# A nanobody against the blue-light sensor BLUF

The nanobody covers a patch of the Rhodobacterales blue-light sensor BLUF where several helices meet a short stretch of strand. The surface mixes aliphatic side chains, exposed backbone and charged groups. All structures and binding outcomes here are computed predictions rather than experimental measurements.

Target sequence: MSELMTISYRSLARLREPSSQLQAILEESRQRNDELGVTGILLFDGTYFMQTIEGPVEATASVFARIVEDGRHDDVVPFGVAKIAKRAFPDWTMELIGPEVTADIVPDMEEFDFTDRRLRLVHKAVKKIAA

Starting nanobody: QVQLVESGGGLVQAGGSLRLSCAASGRTSSIKLMGWFRQAPGKEREFVAAIIWNGDRTYYADSVKGRFTISRDNAKNTVYLQMNSLKPEDTAVYYCAAMLSISSVSNEKDYQYWGQGTQVTVSS

Co-folded model of the target and the binder:
């Protein structure tokens, strides 16, 4: 069985037309992730993205490399990089959480504390809300 | 493949109450969020309230906070809008809408399915 990994990041969004660009990001991510066995969540608070992806080590690293080069954001700060035994989001090729709900979950996105504990609380909240 | 049917609209005097219902049918397991919008004559359609399908989180337009309550009954695939302390400016056609993701709750372009609307008229 392939080893699994997780990667999270925060980035500064560069969207001029957020509604249409978020839909495009979601569609592209779902297709790519489905093909590669990657799952995850994407949060957007109106200014910043926070995303977690998970899957086989090579596939997840490949997806993250594409994410870093994507022109729809910059200032990508990775965190929470680890090998994992079990996925947090096994059924979601990508779930988008938009500005109002993201503000409820991560009101401190700009000053986010990149600890494992804080990330786990974010993941728990997303699972409860989007399940 | 989701159908939404609103009911409960009508004529009510200012200060009165109405409860709107929105019954969802079809592929309802894909619904992540349900919302209410309204459109008064000569005005743009505006956000009223939204509820996350599998949670307790709710969102309201400032103009209705404290007066309107959105709730759900997932066993019946139905969302309700309890409208209290109604004012003449609440007069509008009220639309139910469903979102298959959780993006911007107040942006009508993010909702994929819409009902045909129910008229609410508040007389002075």
């Amino acid at each position: 069985m392939s080893e699994l990994m997780t990667i999270s990041y925060r980035s500064l969004a560069r969207l001029r037309e957020p509604s249409s660009q978020l839909q495009a990001i979601l569609e592209e991510s779902r297709q790519r992730n489905d093909e590669l066995g990657v799952t995850g969540i994407l949060l957007f608070d109106g200014t910043y993205f926070m995303q977690t992806i998970e899957g086989p080590v090579e596939a997840t690293a490949s997806v993250f490399a594409r994410i870093v080069e994507d022109g729809r954001h910059d200032d990508v700060v990775p965190f929470g990089v680890a090998k994992i035994a079990k996925r947090a989001f096994p059924d979601w090729t990508m779930e988008l959480i938009g500005p109002e709900v993201t503000a409820d979950i991560v009101p401190d996105m700009e000053e986010f504390d990149f600890t494992d504990r804080r990330l786990r609380l974010v993941h728990k909240a997303v699972k409860k809300i989007a399940a | 493949q989701v159908q939404l049917v609103e009911s409960g609209g009508g004529l009510v005097q200012a200060g009165g109450s109405l409860r709107l219902s929105c019954a969802a049918s079809g592929r309802t397991s894909s619904i992540k969020l349900m919302g209410w919008f309204r459109q008064a004559p000569g005005k743009e359609r505006e956000f009223v309230a939204a509820i996350i399908w599998n949670g307790d989180r709710t969102y309201y337009a400032d103009s209705v906070k404290g007066r309107f309550t959105i709730s759900r009954d997932n066993a019946k695939n139905t969302v309700y809008l309890q409208m209290n302390s109604l004012k003449p400016e609440d007069t509008a056609v009220y639309y139910c809408a469903a979102m298959l993701s959780i993006s911007s709750v107040s942006n009508e372009k993010d909702y994929q399915y819409w009902g045909q609307g129910t008229q609410v008229t508040v007389s002075s």

Residues are numbered sequentially along each chain, without antibody conventions. Each design is compared with its parent, the best sequence so far. All mutations are in the binder.

## 1. Positions 59 and 102

The first design has leucine in place of Tyr59 and glycine in place of Ile102. Tyr59, in CDR2, lies against the target's Glu100, Val101 and Asp104, hydrogen-bonding to the last. Ile102, in CDR3, nestles among target Ile97, Val101, Ile129 and Ala130, and its backbone pairs with that of Gly98.

The design is far inferior by the score and yields no reliable pose. Both mutations probably remove useful packing, though their shares cannot be separated.

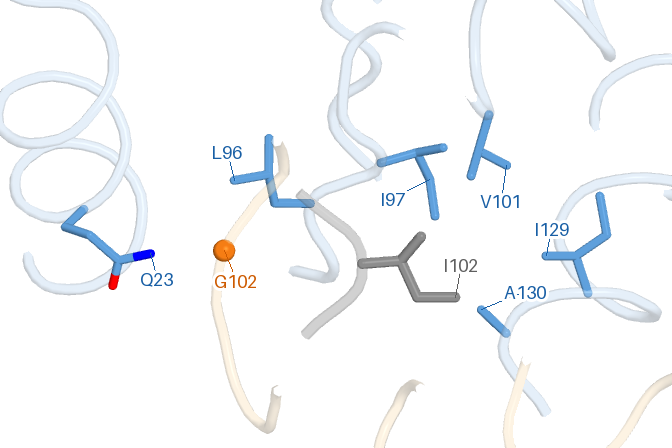
Glycine in place of Ile102, overlaid on the parent's pose near Ile97, Val101 and Ile129, with the old side chain gray, the new residue orange and the target blue. Dashes in these pictures mark polar contacts in a single prediction; the text follows the consensus of the predictions, so the two can differ.

## 2. Position 102

Glutamate in place of Ile102 alters the same nonpolar contact on its own.

The calculation strongly disfavors it, and no dependable pose emerges. Burying a carboxylate among aliphatic groups would probably cost hydration with little in return.

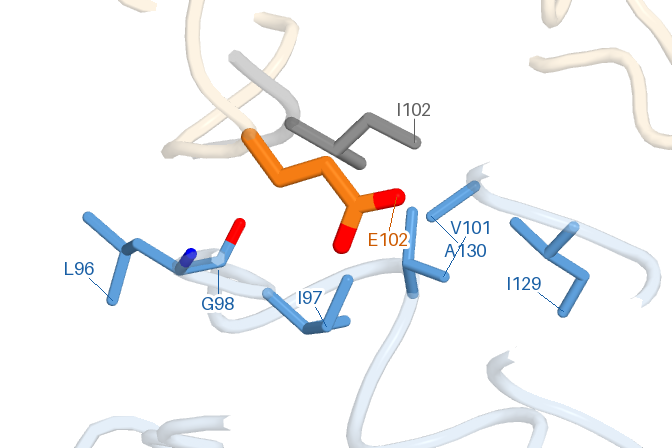
Glutamate in place of Ile102, overlaid on the parent's pose near Ile97, Val101 and Ile129.

## 3. Positions 32 and 102

Valine in place of Ile102 accompanies glycine in place of Lys32, a CDR1 residue that hydrogen-bonds to the backbone of target Ala130.

The pair is predicted to destabilize the complex greatly, leaving the pose uncertain. Valine may underfill the site, or glycine may loosen CDR1.

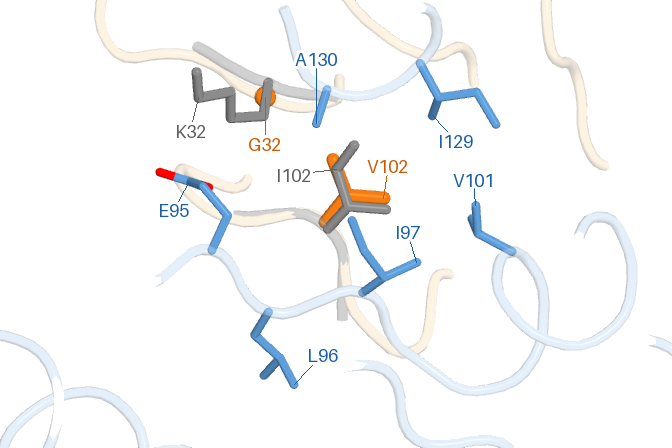
Valine in place of Ile102 and glycine in place of Lys32, overlaid on the parent's pose near Ile97, Ile129 and Ala130.

## 4. Positions 32 and 59

Arginine in place of Lys32 and phenylalanine in place of Tyr59 change the donors to target Ala130 and Asp104.

The score is about level, and the parent stays. Arg32 forms a salt bridge with target Glu95 but approaches the like-charged Arg30. Phe59 still covers Glu100 and Val101, suggesting that the hydroxyl is dispensable, although gains and losses may cancel.

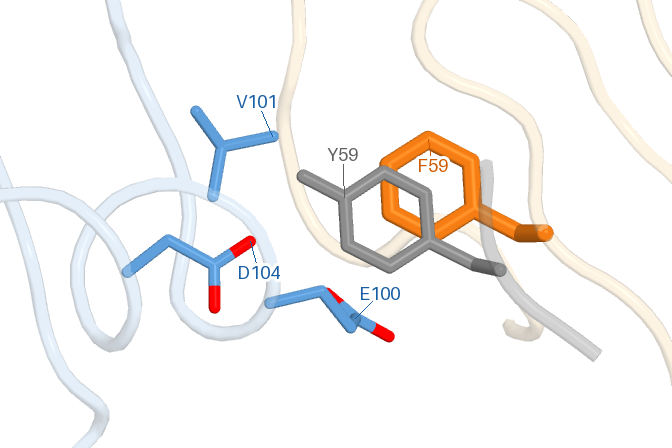
Phenylalanine in place of Tyr59, beside Glu100, Val101 and Asp104.

## 5. Positions 101 and 107

CDR3 receives threonine in place of Ser101, which has no persistent target contact, and lysine in place of Asn107, which hydrogen-bonds to target Ser19.

This design is far superior by the score and becomes the parent. Thr101 rests against target Leu26 and Leu96, while Lys107 only grazes Ser19. Threonine's added methyl group plausibly suits the leucines, but neither mutation is tested alone.

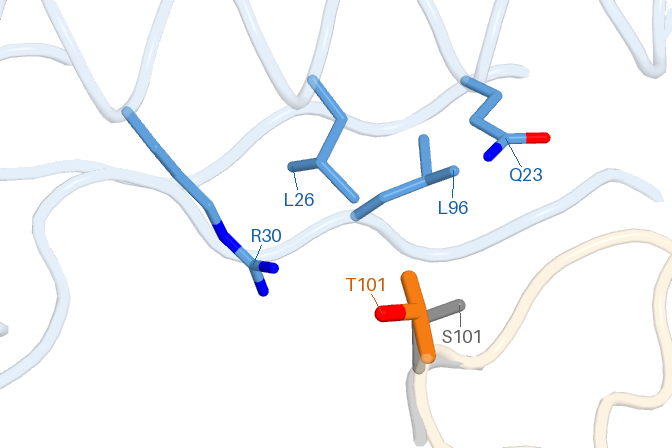
Threonine in place of Ser101, near Leu26 and Leu96.

## 6. Position 57

Methionine in place of Arg57 changes a CDR2 residue that forms a salt bridge with target Asp104 and leans on Ile129.

The calculation is essentially indifferent, so the parent is retained. Met57 lies along Val101, Asp104 and Ile129, and binder Asp110 loses its hydrogen bond to Ser19. Nonpolar contact apparently compensates for the salt bridge.

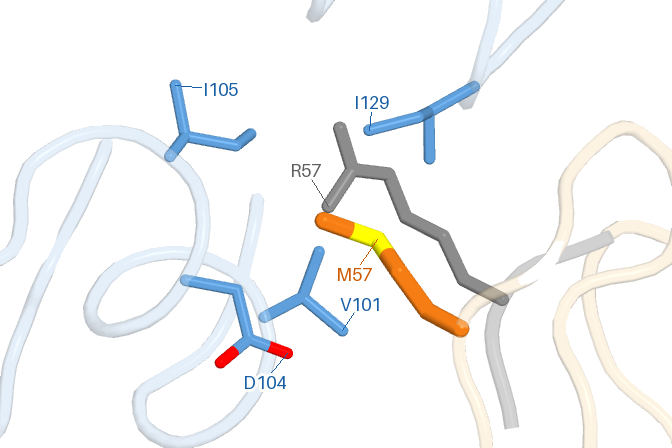
Methionine in place of Arg57, beside Val101, Asp104 and Ile129.

## 7. Position 59

Serine in place of Tyr59 puts a small alcohol where the phenol meets target Glu100, Val101 and Asp104.

Marked destabilization is predicted, with no trustworthy pose. Given the tolerance of phenylalanine in design 4, the ring seems more important than the hydroxyl.

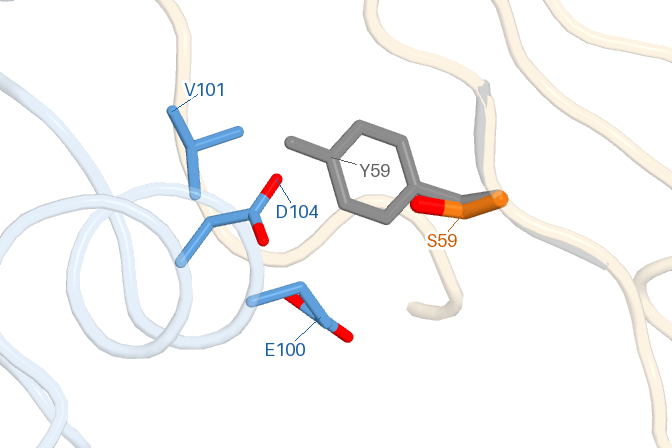
Serine in place of Tyr59, overlaid on the parent's pose near Glu100, Val101 and Asp104.

## 8. Positions 57 and 102

This design has histidine in place of Arg57, the partner of target Asp104, and threonine in place of Ile102, which now touches Ile97, Val101 and Ile129.

It is heavily disfavored by the calculation, and its placement is unresolved. A smaller, polar residue at 102 is a likely cause, though histidine may contribute.

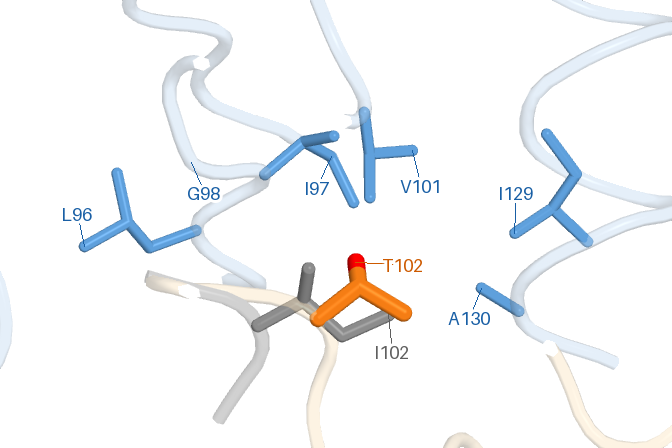
Threonine in place of Ile102, near Ile97, Val101 and Ile129.

## 9. Positions 104 and 106

Proline in place of Ser104 and asparagine in place of Ser106 alter CDR3 serines that both hydrogen-bond to target Glu100.

By the score the result is far inferior, and no credible pose is found. Proline cannot donate a hydrogen bond and restricts the backbone, while asparagine has a different reach. Either could disturb the loop around the carboxylate.

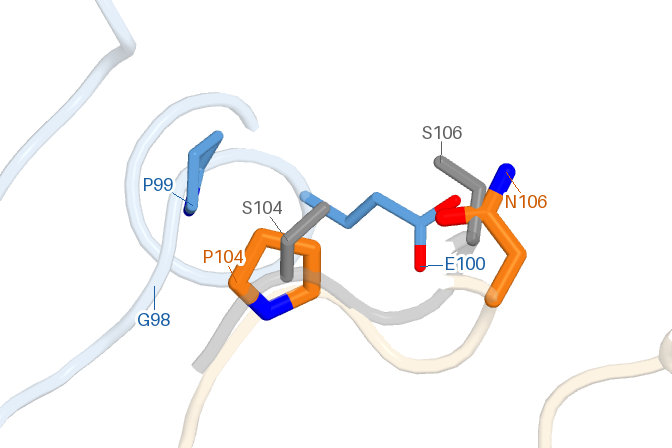
Proline in place of Ser104 and asparagine in place of Ser106, near Pro99 and Glu100.

## 10. Position 54

Isoleucine in place of Asn54 changes the CDR2 residue that hydrogen-bonds to the backbone of target Ala131.

The mutation is predicted to destabilize the complex severely. Ile54 merely brushes Lys128, Ile129 and Ala131, and binder Thr101 loses contact with Leu96. A polar anchor appears to be traded for almost no packing.

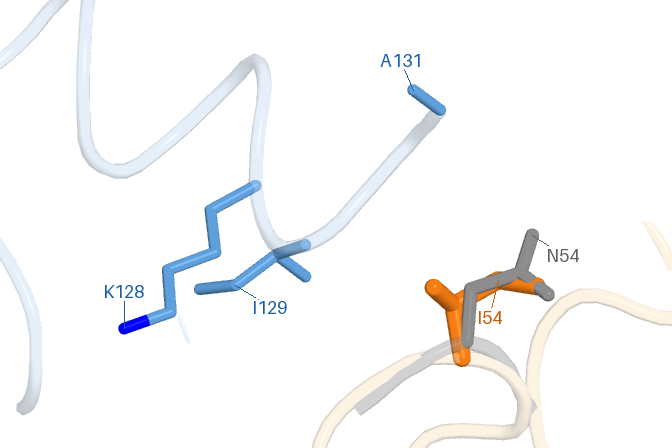
Isoleucine in place of Asn54, near Lys128, Ile129 and Ala131.

## 11. Position 33

Alanine in place of Leu33 shortens a CDR1 residue with no lasting target contact.

The calculation favors this design, which becomes the parent. Ala33 also stays clear of the target, while binder Ile52 shifts its contact from Ile129 to Val101. The contacts do not explain the gain, which may be indirect.

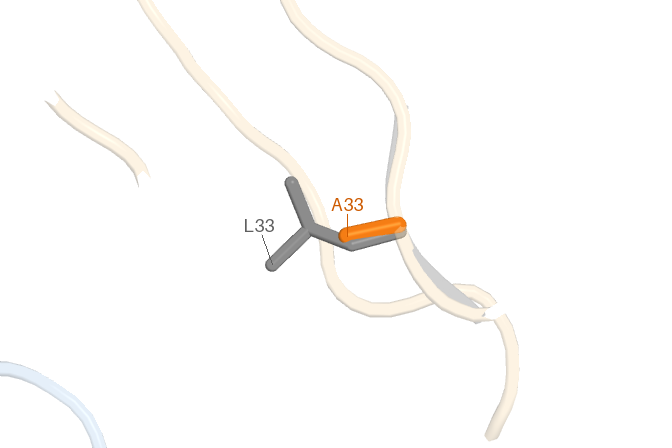
Alanine in place of Leu33, with no target residue close enough to be drawn.

## 12. Position 106

Aspartate in place of Ser106 changes a residue that engages target Glu100 through both backbone and side chain.

This design is strongly disfavored by the calculation. Asp106 sits close to Glu100, and binder Ser104 also loses its hydrogen bond there. Repulsion between the carboxylates is the likely reason.

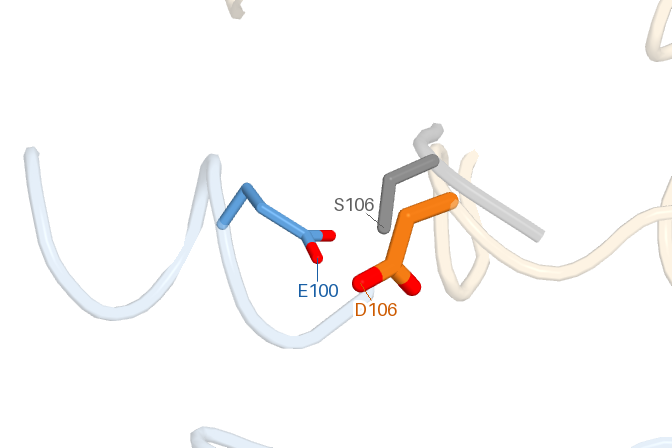
Aspartate in place of Ser106, beside Glu100.

## 13. Positions 57 and 103

Methionine in place of Arg57, the partner of target Asp104, is combined with tyrosine in place of Ser103, a CDR3 residue that only skims target Leu96 and Gly98 to Glu100.

The pair is predicted to stabilize the complex, and both mutations are carried forward. Tyr103 spreads across Leu22, Gln23, Leu26 and Leu96, and Met57 packs as in design 6, though binder Lys32 loses its hydrogen bond to Ala130. Since methionine alone was neutral in an earlier parent, the ring's coverage of the leucines probably supplies the gain.

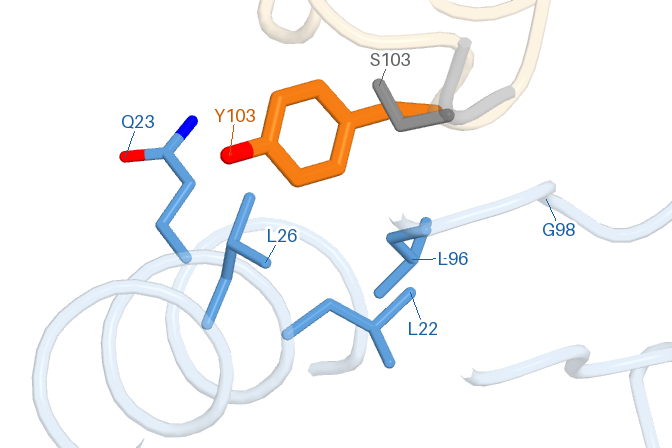
Tyrosine in place of Ser103, beside Leu22, Gln23, Leu26 and Leu96.

## 14. Positions 101 and 105

Next come phenylalanine in place of Thr101, which touches target Leu26 and Leu96, and leucine in place of Val105, which packs against Glu100 and hydrogen-bonds to it through the backbone.

The design proves far inferior by the score. Phe101 keeps Leu26 but exchanges Leu96 for Arg30. Leu105 preserves valine's contacts, yet binder Ser104 loses hold of Pro99 and Glu100. The added bulk at either position may displace the loop.

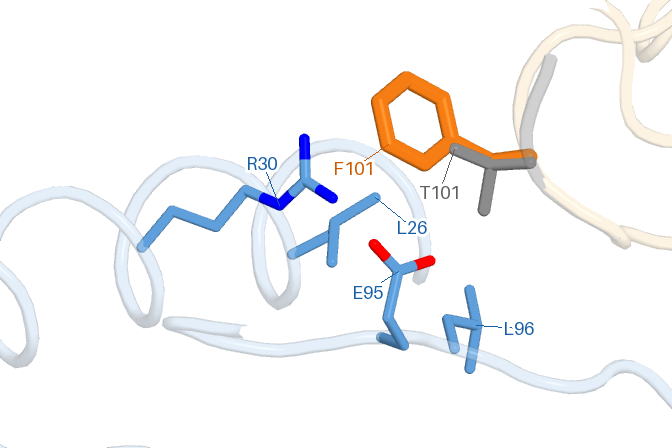
Phenylalanine in place of Thr101, near Leu26, Arg30 and Leu96.

## 15. Positions 101 and 104

Serine in place of Thr101, the neighbor of target Leu26 and Leu96, comes with glutamine in place of Ser104, which touches Pro99 and hydrogen-bonds to Glu100.

A large destabilization is predicted. Ser101 makes no stable contact, and Gln104 keeps Pro99 but lacks the hydrogen bond. Both losses may matter, as may binder Ile102 slipping away from Ile97.

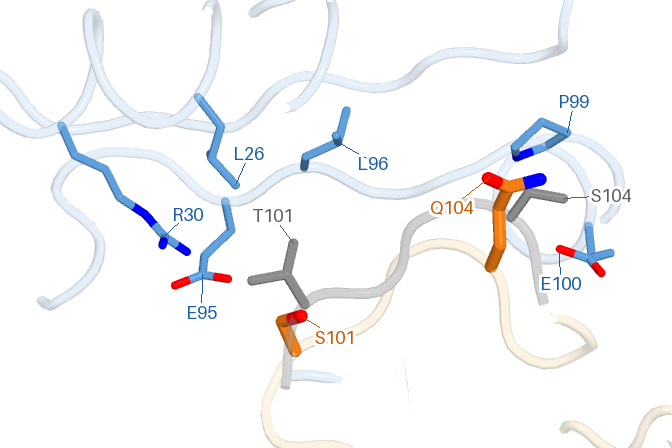
Glutamine in place of Ser104 and serine in place of Thr101, near Leu26, Leu96, Pro99 and Glu100.

## What the target asks of a binder

Design 13 is the best overall, far superior to the start by the score and with a confidently predicted interface. It carries Ala33, Met57, Thr101, Tyr103 and Lys107.

Final nanobody: QVQLVESGGGLVQAGGSLRLSCAASGRTSSIKAMGWFRQAPGKEREFVAAIIWNGDMTYYADSVKGRFTISRDNAKNTVYLQMNSLKPEDTAVYYCAAMLTIYSVSKEKDYQYWGQGTQVTVSS

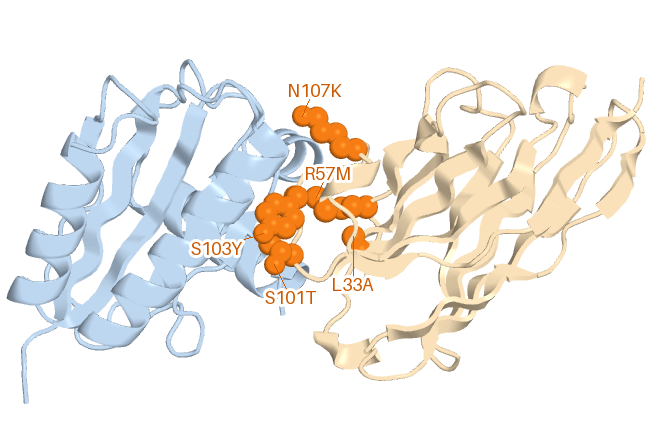
The whole final complex, with the target pale blue, the binder pale orange and side chains that differ from the start as orange spheres.

The predictions favor a CDR3 that fits nonpolar surface closely: isoleucine at 102 against target Ile97 and Val101, a compact threonine at 101 against Leu26 and Leu96, and tyrosine at 103 across the neighboring leucines. Target Glu100 is best served by small hydrogen-bond donors, the serines at 104 and 106, together with the loop's backbone.

In CDR2, the predictions favor an aromatic ring at 59 and asparagine at 54 for the backbone of target Ala131, while 57 accepts arginine or methionine. Away from the contact surface, alanine is preferred to leucine at 33.

They argue against negative charge at 102 or 106, serine at 59 and isoleucine at 54. Smaller residues at 102, a bulky ring at 101 and replacements for Ser104 also look unpromising, although these are tested only alongside other mutations.